# Substitutions in a minibinder directed at a Helicobacter pylori DUF874 family protein

The target was a DUF874 family protein from Helicobacter pylori.

Target sequence: EAENARDRANKSGIELEQEQQKTNNTQKDLVKEQKDLVKEQKDLVKEQKDLVKEQKDLVKEQKDFIKYAEQNCQEKHNQFFIKKAGIKAGGIEVEAECKTPKPTKTNQTPIQPKHLPNS

Starting binder sequence: QPYDLSSPEMSAALARGLAEVKGRFVRRASRRIRGNPESERTLRRLVAENRREVAAVLREFEQ

This is the structural model for those sequences.
């Protein structure tokens, strides 16, 4: 009687410990799944952040390109005009002209270019 | 040296150059998005927000 009751108590204790272990393992698996989801969300946010930076770099590169065109136009003693400008697909679109000045006293001094043939 | 920017035909060369730079970005962005709706929504928001930055850039050339 007492020996049988002790045996039943030991079995119940083992069964309770096994149920607690199963619960602990399930919670561990859930925590790992949540950590994996958080990591995936962090990676997605980083990808979007990098895309933002690339778009800003695009606009800066286009700005530098327009400056280059303006400088080349002015170096030829022409006038640089932007006629239309806008944004399309995240980038700058520009319609510009490089116009000769209106005729006045034309500078007819021959400026001899250094265009001597390559050698 | 892909462009002759020294001539009165500069408008066409400039437009082509700007489109080429944009084309590189569009190709990279398309590979990164892969049809993910969250990434596409973010890109559309960035395009809309970029208008202020573009306007500031263009004002530098109107002065």
């Amino acid at each position: 009687e007492a020996e049988n009751a002790r045996d039943r108590a030991n079995k119940s204790g083992i069964e309770l410990e096994q149920e607690q272990q199963k619960t602990n393992n399930t919670q561990k698996d859930l925590v790992k799944e949540q950590k994996d989801l958080v990591k995936e969300q962090k990676d997605l946010v980083k990808e979007q952040k990098d895309l933002v930076k690339e778009q800003k770099d695009l606009v800066k590169e286009q700005k530098d390109f327009i400056k280059y065109a303006e400088q080349n136009c002015q170096e030829k003693h022409n006038q640089f005009f932007i006629k239309k400008a806008g944004i399309k697909a995240g980038g700058i679109e520009v319609e510009a002209e490089c116009k000769t000045p209106k005729p006045t006293k034309t500078n007819q001094t021959p400026i001899q270019p250094k265009h001597l043939p390559n050698s | 040296q892909p462009y002759d920017l020294s001539s009165p035909e500069m408008s066409a060369a400039l437009a082509r150059g700007l489109a080429e730079v944009k084309g590189r970005f569009v190709r990279r962005a398309s590979r990164r998005i892969r049809g993910n709706p969250e990434s596409e929504r973010t890109l559309r928001r960035l395009v809309a927000e970029n208008r202020r930055e573009v306007a500031a850039v263009l004002r530098e050339f109107e002065q």

All structures and binding effects described here were predicted computationally, and none was measured.

## The two helices and their connecting loop

The first variant carried L14Y/V26Y/F61Y. Binder L14 had packed against target F65, I66 and A69, V26 had grazed target A89, and F61 had rested on target I66, K67, E70 and I82. The variant was predicted to perform worse than its parent, the starting design. It had no reliable pose, so no single tyrosine could be blamed.

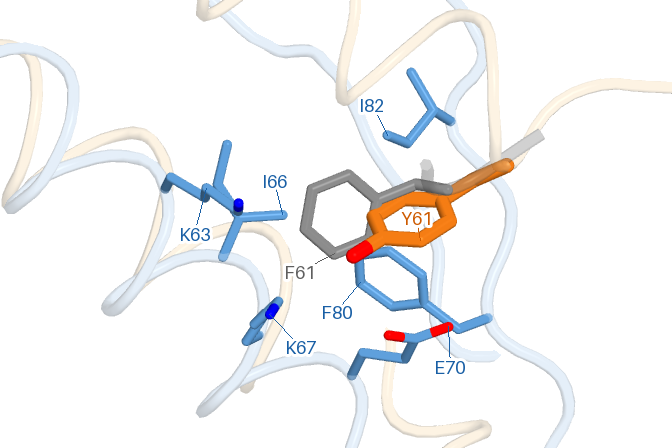
F61Y overlaid on the parent's pose near target I66, E70 and I82, with the old side chain gray, the new one orange and target residues blue. Here and below, any dashes link polar atoms that lie close in one sampled model; a bond that most other predictions lack is treated as absent in the text.

N36E/L43I changed a loop residue that had brushed target L44 and a helix 2 residue with no stable contact. With these substitutions, the target was expected to be held more weakly. The binder could not be placed confidently, and the sparse original contacts did not explain why.

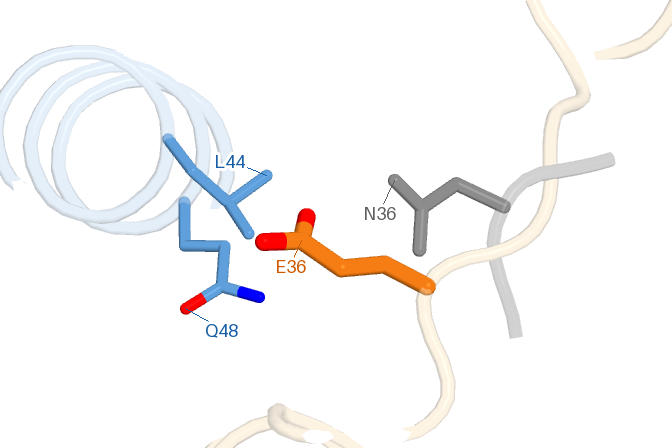
N36E overlaid on the parent's pose near target L44 and Q48.

V26I/L58W altered the binder's light contact with target A89 and its packing on target A85. The pair was computed to be unfavorable for binding. No dependable pose emerged. Tryptophan may have been too bulky beside the target's strands, although its effect was not isolated.

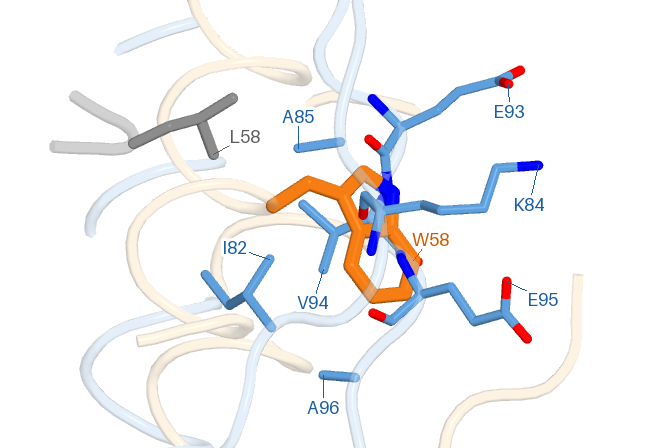
L58W overlaid on the parent's pose near target I82, A85 and V94.

R24E reversed the charge of a helix 1 residue that had formed a salt bridge with target E61. It reduced predicted binding and left the pose uncertain. Placing one carboxylate beside another probably turned attraction into repulsion.

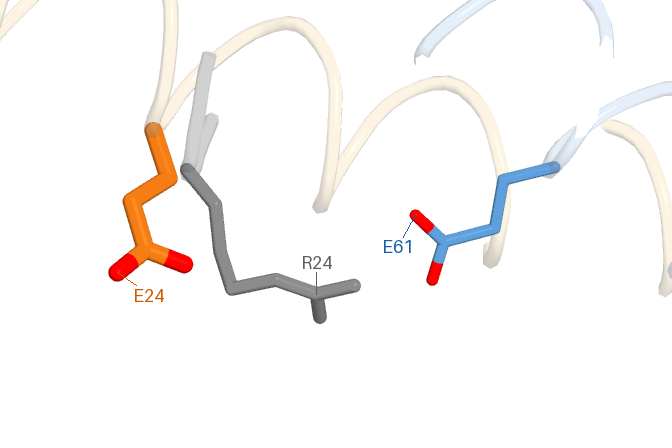
R24E overlaid on the parent's pose beside target E61.

In P8K/L18R, binder P8 had lacked a steady contact, whereas L18 had packed against target Q62, F65, I66 and V94 and made a backbone hydrogen bond to Q62. The variant was predicted to bind less well than the parent, again without a trustworthy pose. Burying a charge in the largely nonpolar site of L18 was a plausible cause. The starting design remained the parent.

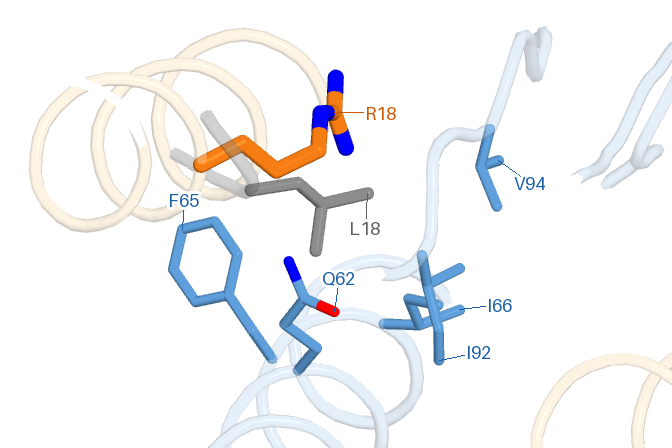
L18R overlaid on the parent's pose near target Q62, F65, I66 and V94.

## Packing along the target's long helix

V57F enlarged a helix 2 residue that had touched only target K63. The model indicated that the target would be held more tightly. F57 reached target K63, I66 and K67, probably covering the isoleucine and the aliphatic stems of the lysines better than valine could. Binder F61 also gained target F80, and the salt bridge to target K63 passed from binder E60 to E53. This variant became the parent.

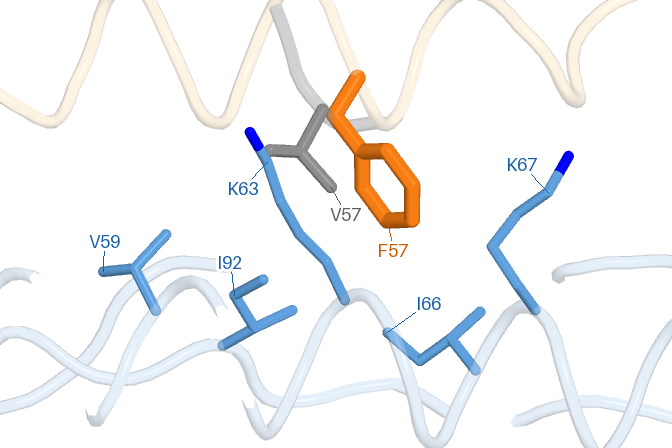
V57F beside target K63, I66 and K67.

L14I/E38Q/V54I followed. Binder L14 had contacted target F65, I66, A69, F80 and V94, E38 had lain against target L44, and V54 against target I87 and I92. The combination was predicted to be unfavorable and was discarded. Q38 kept its contact and I54 added target V59, but I14 retained only F65. Isoleucine branches close to the backbone and may have failed to fill the space occupied by leucine.

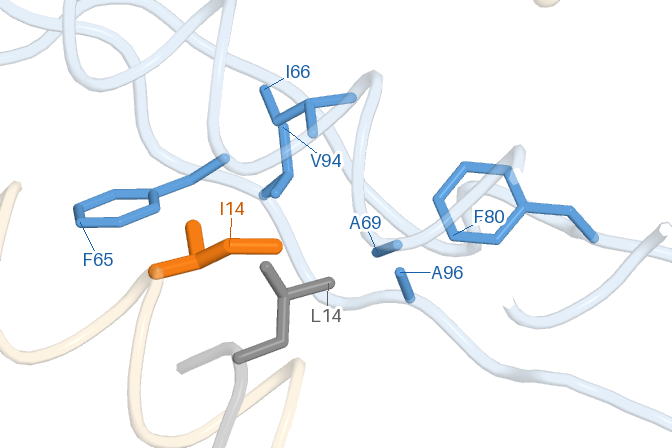
L14I near target F65, I66, A69, F80 and V94.

L43A shortened a binder side chain that had only skimmed target Q55. It left computed binding about where it was and was not kept. A43 made a similarly faint contact with target L51, suggesting that this position contributed little.

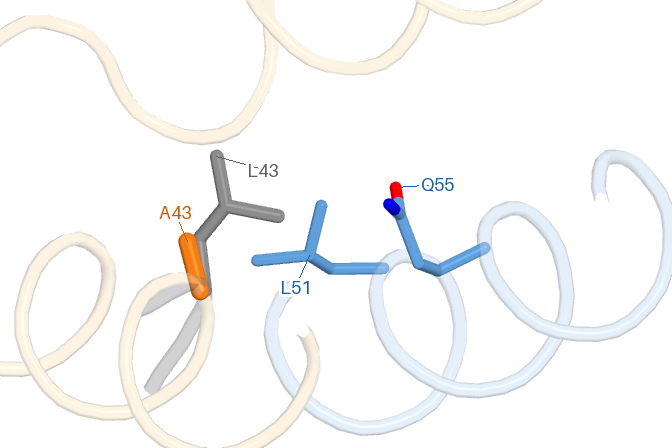
L43A near target L51 and Q55.

V21L/V54I changed binder V21, which had packed on target L58, E61 and Q62, and V54, which had packed on target I87 and I92. This variant was predicted to perform far better than the parent and replaced it. L21 kept E61 and Q62, while I54 added target V59 and thus spanned the target's helix and strands. Better filling of this nonpolar space may have helped, but the contacts did not account for so large a gain, and neither substitution was tested alone. The salt bridge from binder R24 to target E61 disappeared, so it was evidently dispensable here.

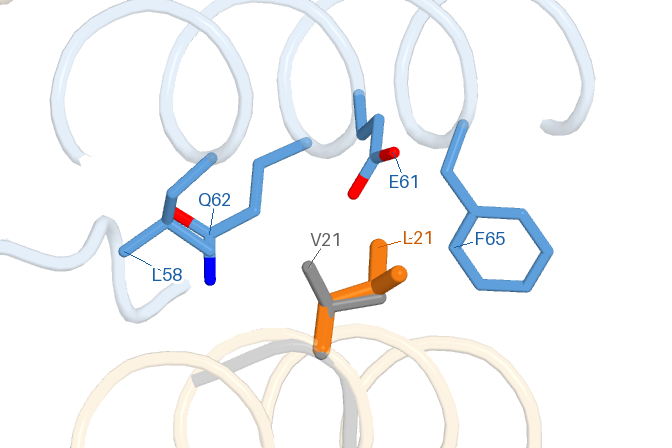
V21L near target L58, E61, Q62 and F65.

T42L removed a binder hydroxyl from a side chain that had hydrogen-bonded to and packed on target Q48. With leucine there, the target was expected to be held more firmly. L42 packed on target Q48 and V52, binder S39 took over hydrogen bonding to Q48, and binder I33 gained target L51. The added nonpolar contact probably suited this leucine- and valine-bearing helix face. T42L was carried forward.

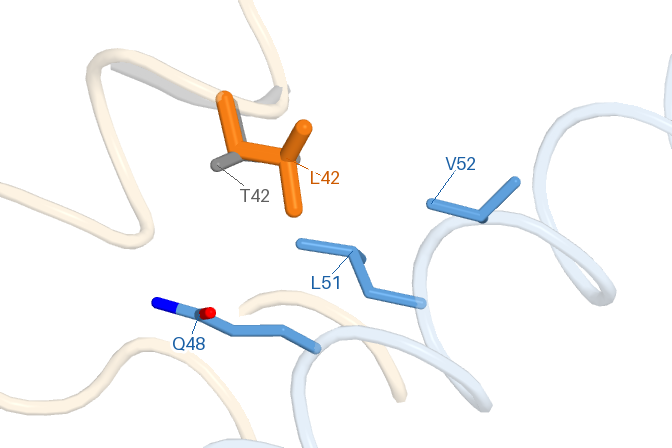
T42L beside target Q48, L51 and V52.

## The interface margins and the target's strands

A13S added a hydroxyl to a binder residue in marginal contact with target F65. It was predicted to be roughly neutral and was not retained. S13 remained just as peripheral, apparently with no hydrogen-bonding partner on the target.

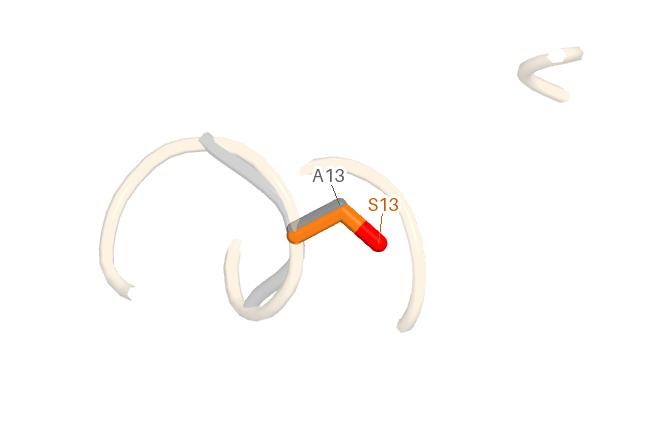
A13S, with no target residue close enough to be drawn.

E9D/K22E/A55V included two binder positions, E9 and A55, without steady contacts. K22 had formed a salt bridge with target E93, hydrogen-bonded to the backbone of target K88 and packed on target G91. Together, the substitutions improved predicted binding, and all were carried forward. D9 stayed uninvolved, and E22 gave up the lysine's interactions for slight contact with target L58 and Q62. V55, however, packed against target A85, G86, I87 and I92. This new nonpolar contact was the likeliest source of the gain, although it was not isolated.

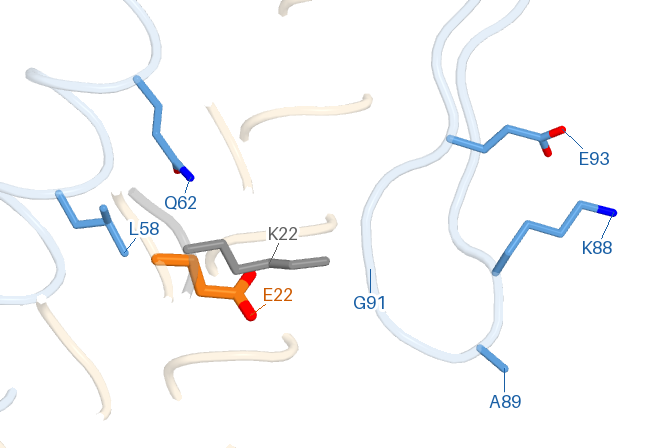
K22E near target L58, Q62, K88 and E93.

In L14M/I33R/F57Q, binder L14 had contacted target F65, F80 and V94, I33 had contacted target E47 and L51, and F57 had covered target K63, I66 and K67. The variant was predicted to perform on par with the parent, which was kept. M14 shifted to target I66, A69 and F80, R33 formed salt bridges with target E47 and E54, and Q57 retained only K63. The added charge pairing may have offset the lost aromatic packing.

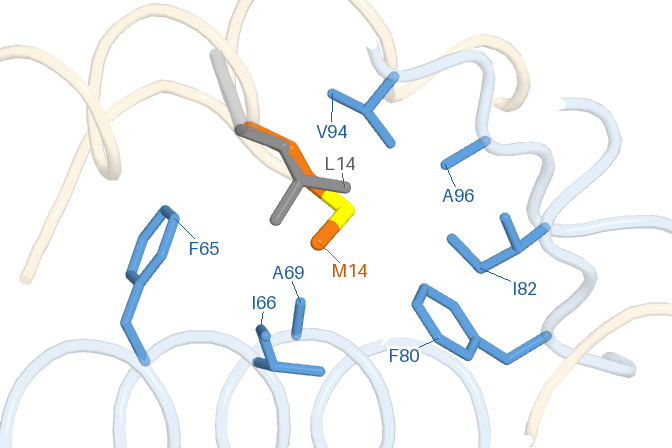
L14M near target F65, I66, A69, F80 and V94.

L5I/R51F changed a binder loop residue that by then had no steady contact and an arginine lying on target I87, G91 and I92. The target was expected to be held about equally tightly, and the pair was not adopted. I5 made no lasting contact and F51 touched the same residues as arginine, suggesting that this site used the side chain's packing surface more than its charge.

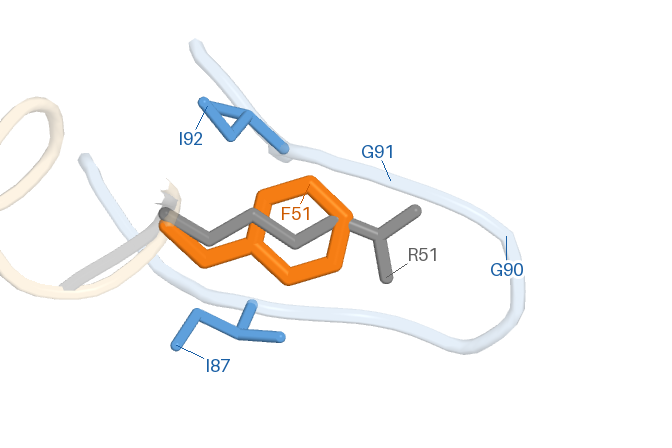
R51F beside target I87, G91 and I92.

E38H replaced a binder residue at the fringe of target L44 and Q48. It was computed to be essentially neutral and was set aside. H38 only grazed Q48, consistent with a position too peripheral to matter much.

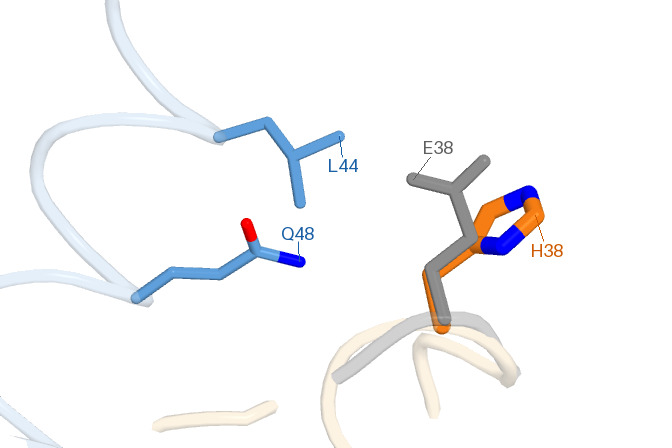
E38H near target L44 and Q48.

Y3F/F57Y/E62A involved binder Y3, then without a stable contact, F57 on target K63, I66 and K67, and E62 on target I82. Predicted binding was little changed, so the parent stood. F3 reached target F65, Y57 preserved the ring's contacts, and A62 largely withdrew from I82. Either aromatic ring appeared to fit at position 57, while the small changes at the termini may have canceled.

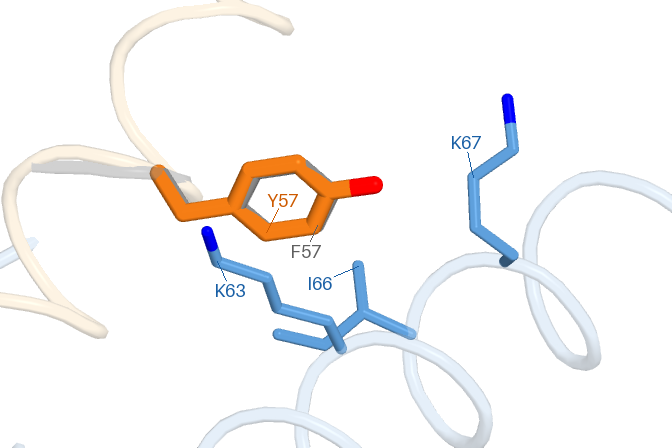
F57Y beside target K63, I66 and K67.

## The helix–strand junction and the adjoining helix face

L58R introduced a charge where the binder's leucine had packed among target I66, I82, A85 and V94. The variant was predicted to perform worse than the parent and was dropped. R58 kept only A85, and binder L14, R51 and V55 also lost contacts. Arginine was probably excluded from this hydrophobic pocket, loosening the surrounding packing.

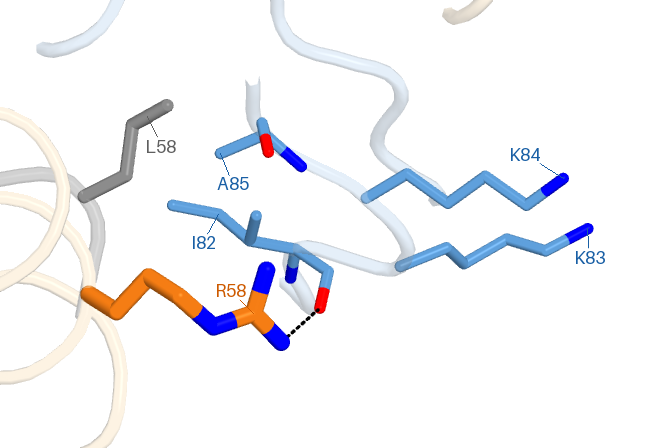
L58R near target I82 and A85, with the parent binder overlaid on the variant's pose.

F61Y was then tested alone. Binder F61 had packed on target I66, E70, F80 and I82, with a backbone-to-backbone hydrogen bond to I82. The model suggested an about equally tight hold, and phenylalanine was kept. Y61 gained a hydrogen bond to E70 but lost I66, apparently an even trade. This pointed toward L14Y or V26Y in the first variant, although the parent had since changed.

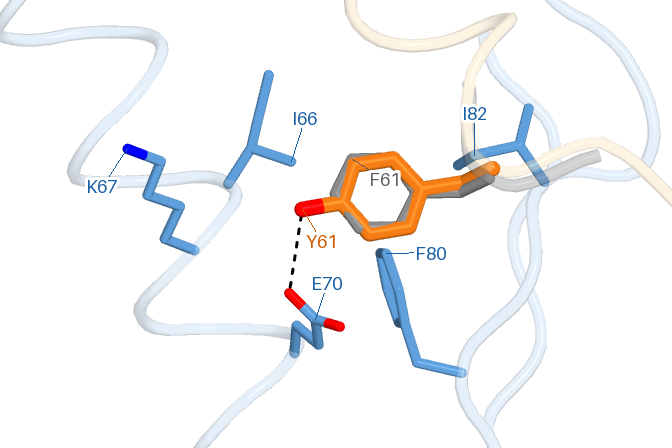
F61Y beside target I66, E70, F80 and I82.

L21I altered the branching of a binder residue resting on target E61 and Q62. It was predicted to be approximately neutral and was not adopted. I21 kept those contacts and added target F65, and the salt bridge from binder R24 to target E61 returned. The site seemed to accept either isomer.

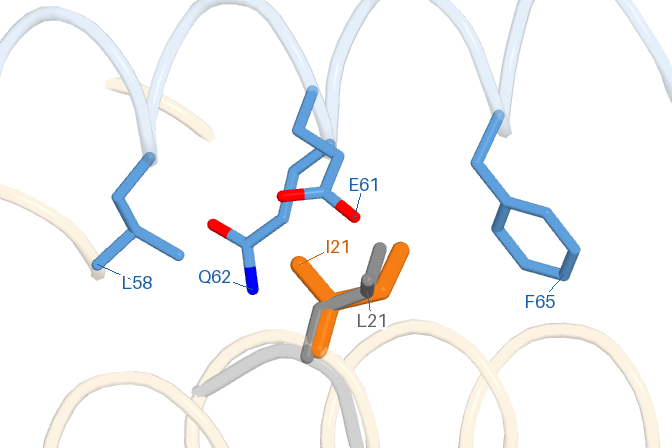
L21I near target E61, Q62 and F65.

## What the predictions favor at this interface

The best design carried E9D/V21L/K22E/T42L/V54I/A55V/V57F. It had a confidently modelled interface and was predicted to bind far better than the starting design.

Final binder sequence: QPYDLSSPDMSAALARGLAELEGRFVRRASRRIRGNPESERLLRRLVAENRREIVAFLREFEQ

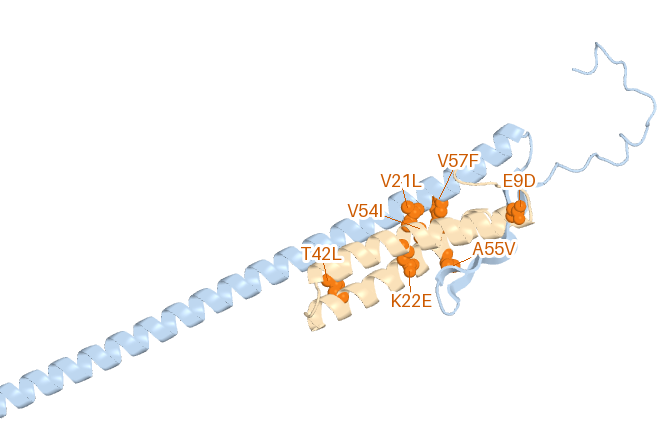
The final complex, with the target pale blue, the binder pale orange and side chains that differ from the start shown as orange spheres.

The predictions favored continuous nonpolar packing across the target's long helix and neighboring strands. On binder helix 1, M10, L14 and L18 covered the patch around target F65, I66, F80 and V94, position 21 accepted leucine or isoleucine, and F25 lay on target L58. On helix 2, leucine at 42 suited the region around target Q48 and L51, while I54 and V55 met target I92 and its neighbors. Leucine at 58 filled the helix–strand pocket, and phenylalanine or tyrosine fitted at 57 and 61. Binder positions 13, 38 and 43 tolerated the changes tried, and individual salt bridges were often expendable.

The clearest features to avoid were arginine at binder position 58 and glutamate at 24, facing target E61. Arginine at 18, tryptophan at 58, tyrosine or isoleucine at 14, substitutions at 26 and the N36E/L43I pair were also suspect, but the evidence against them came only from combined substitutions.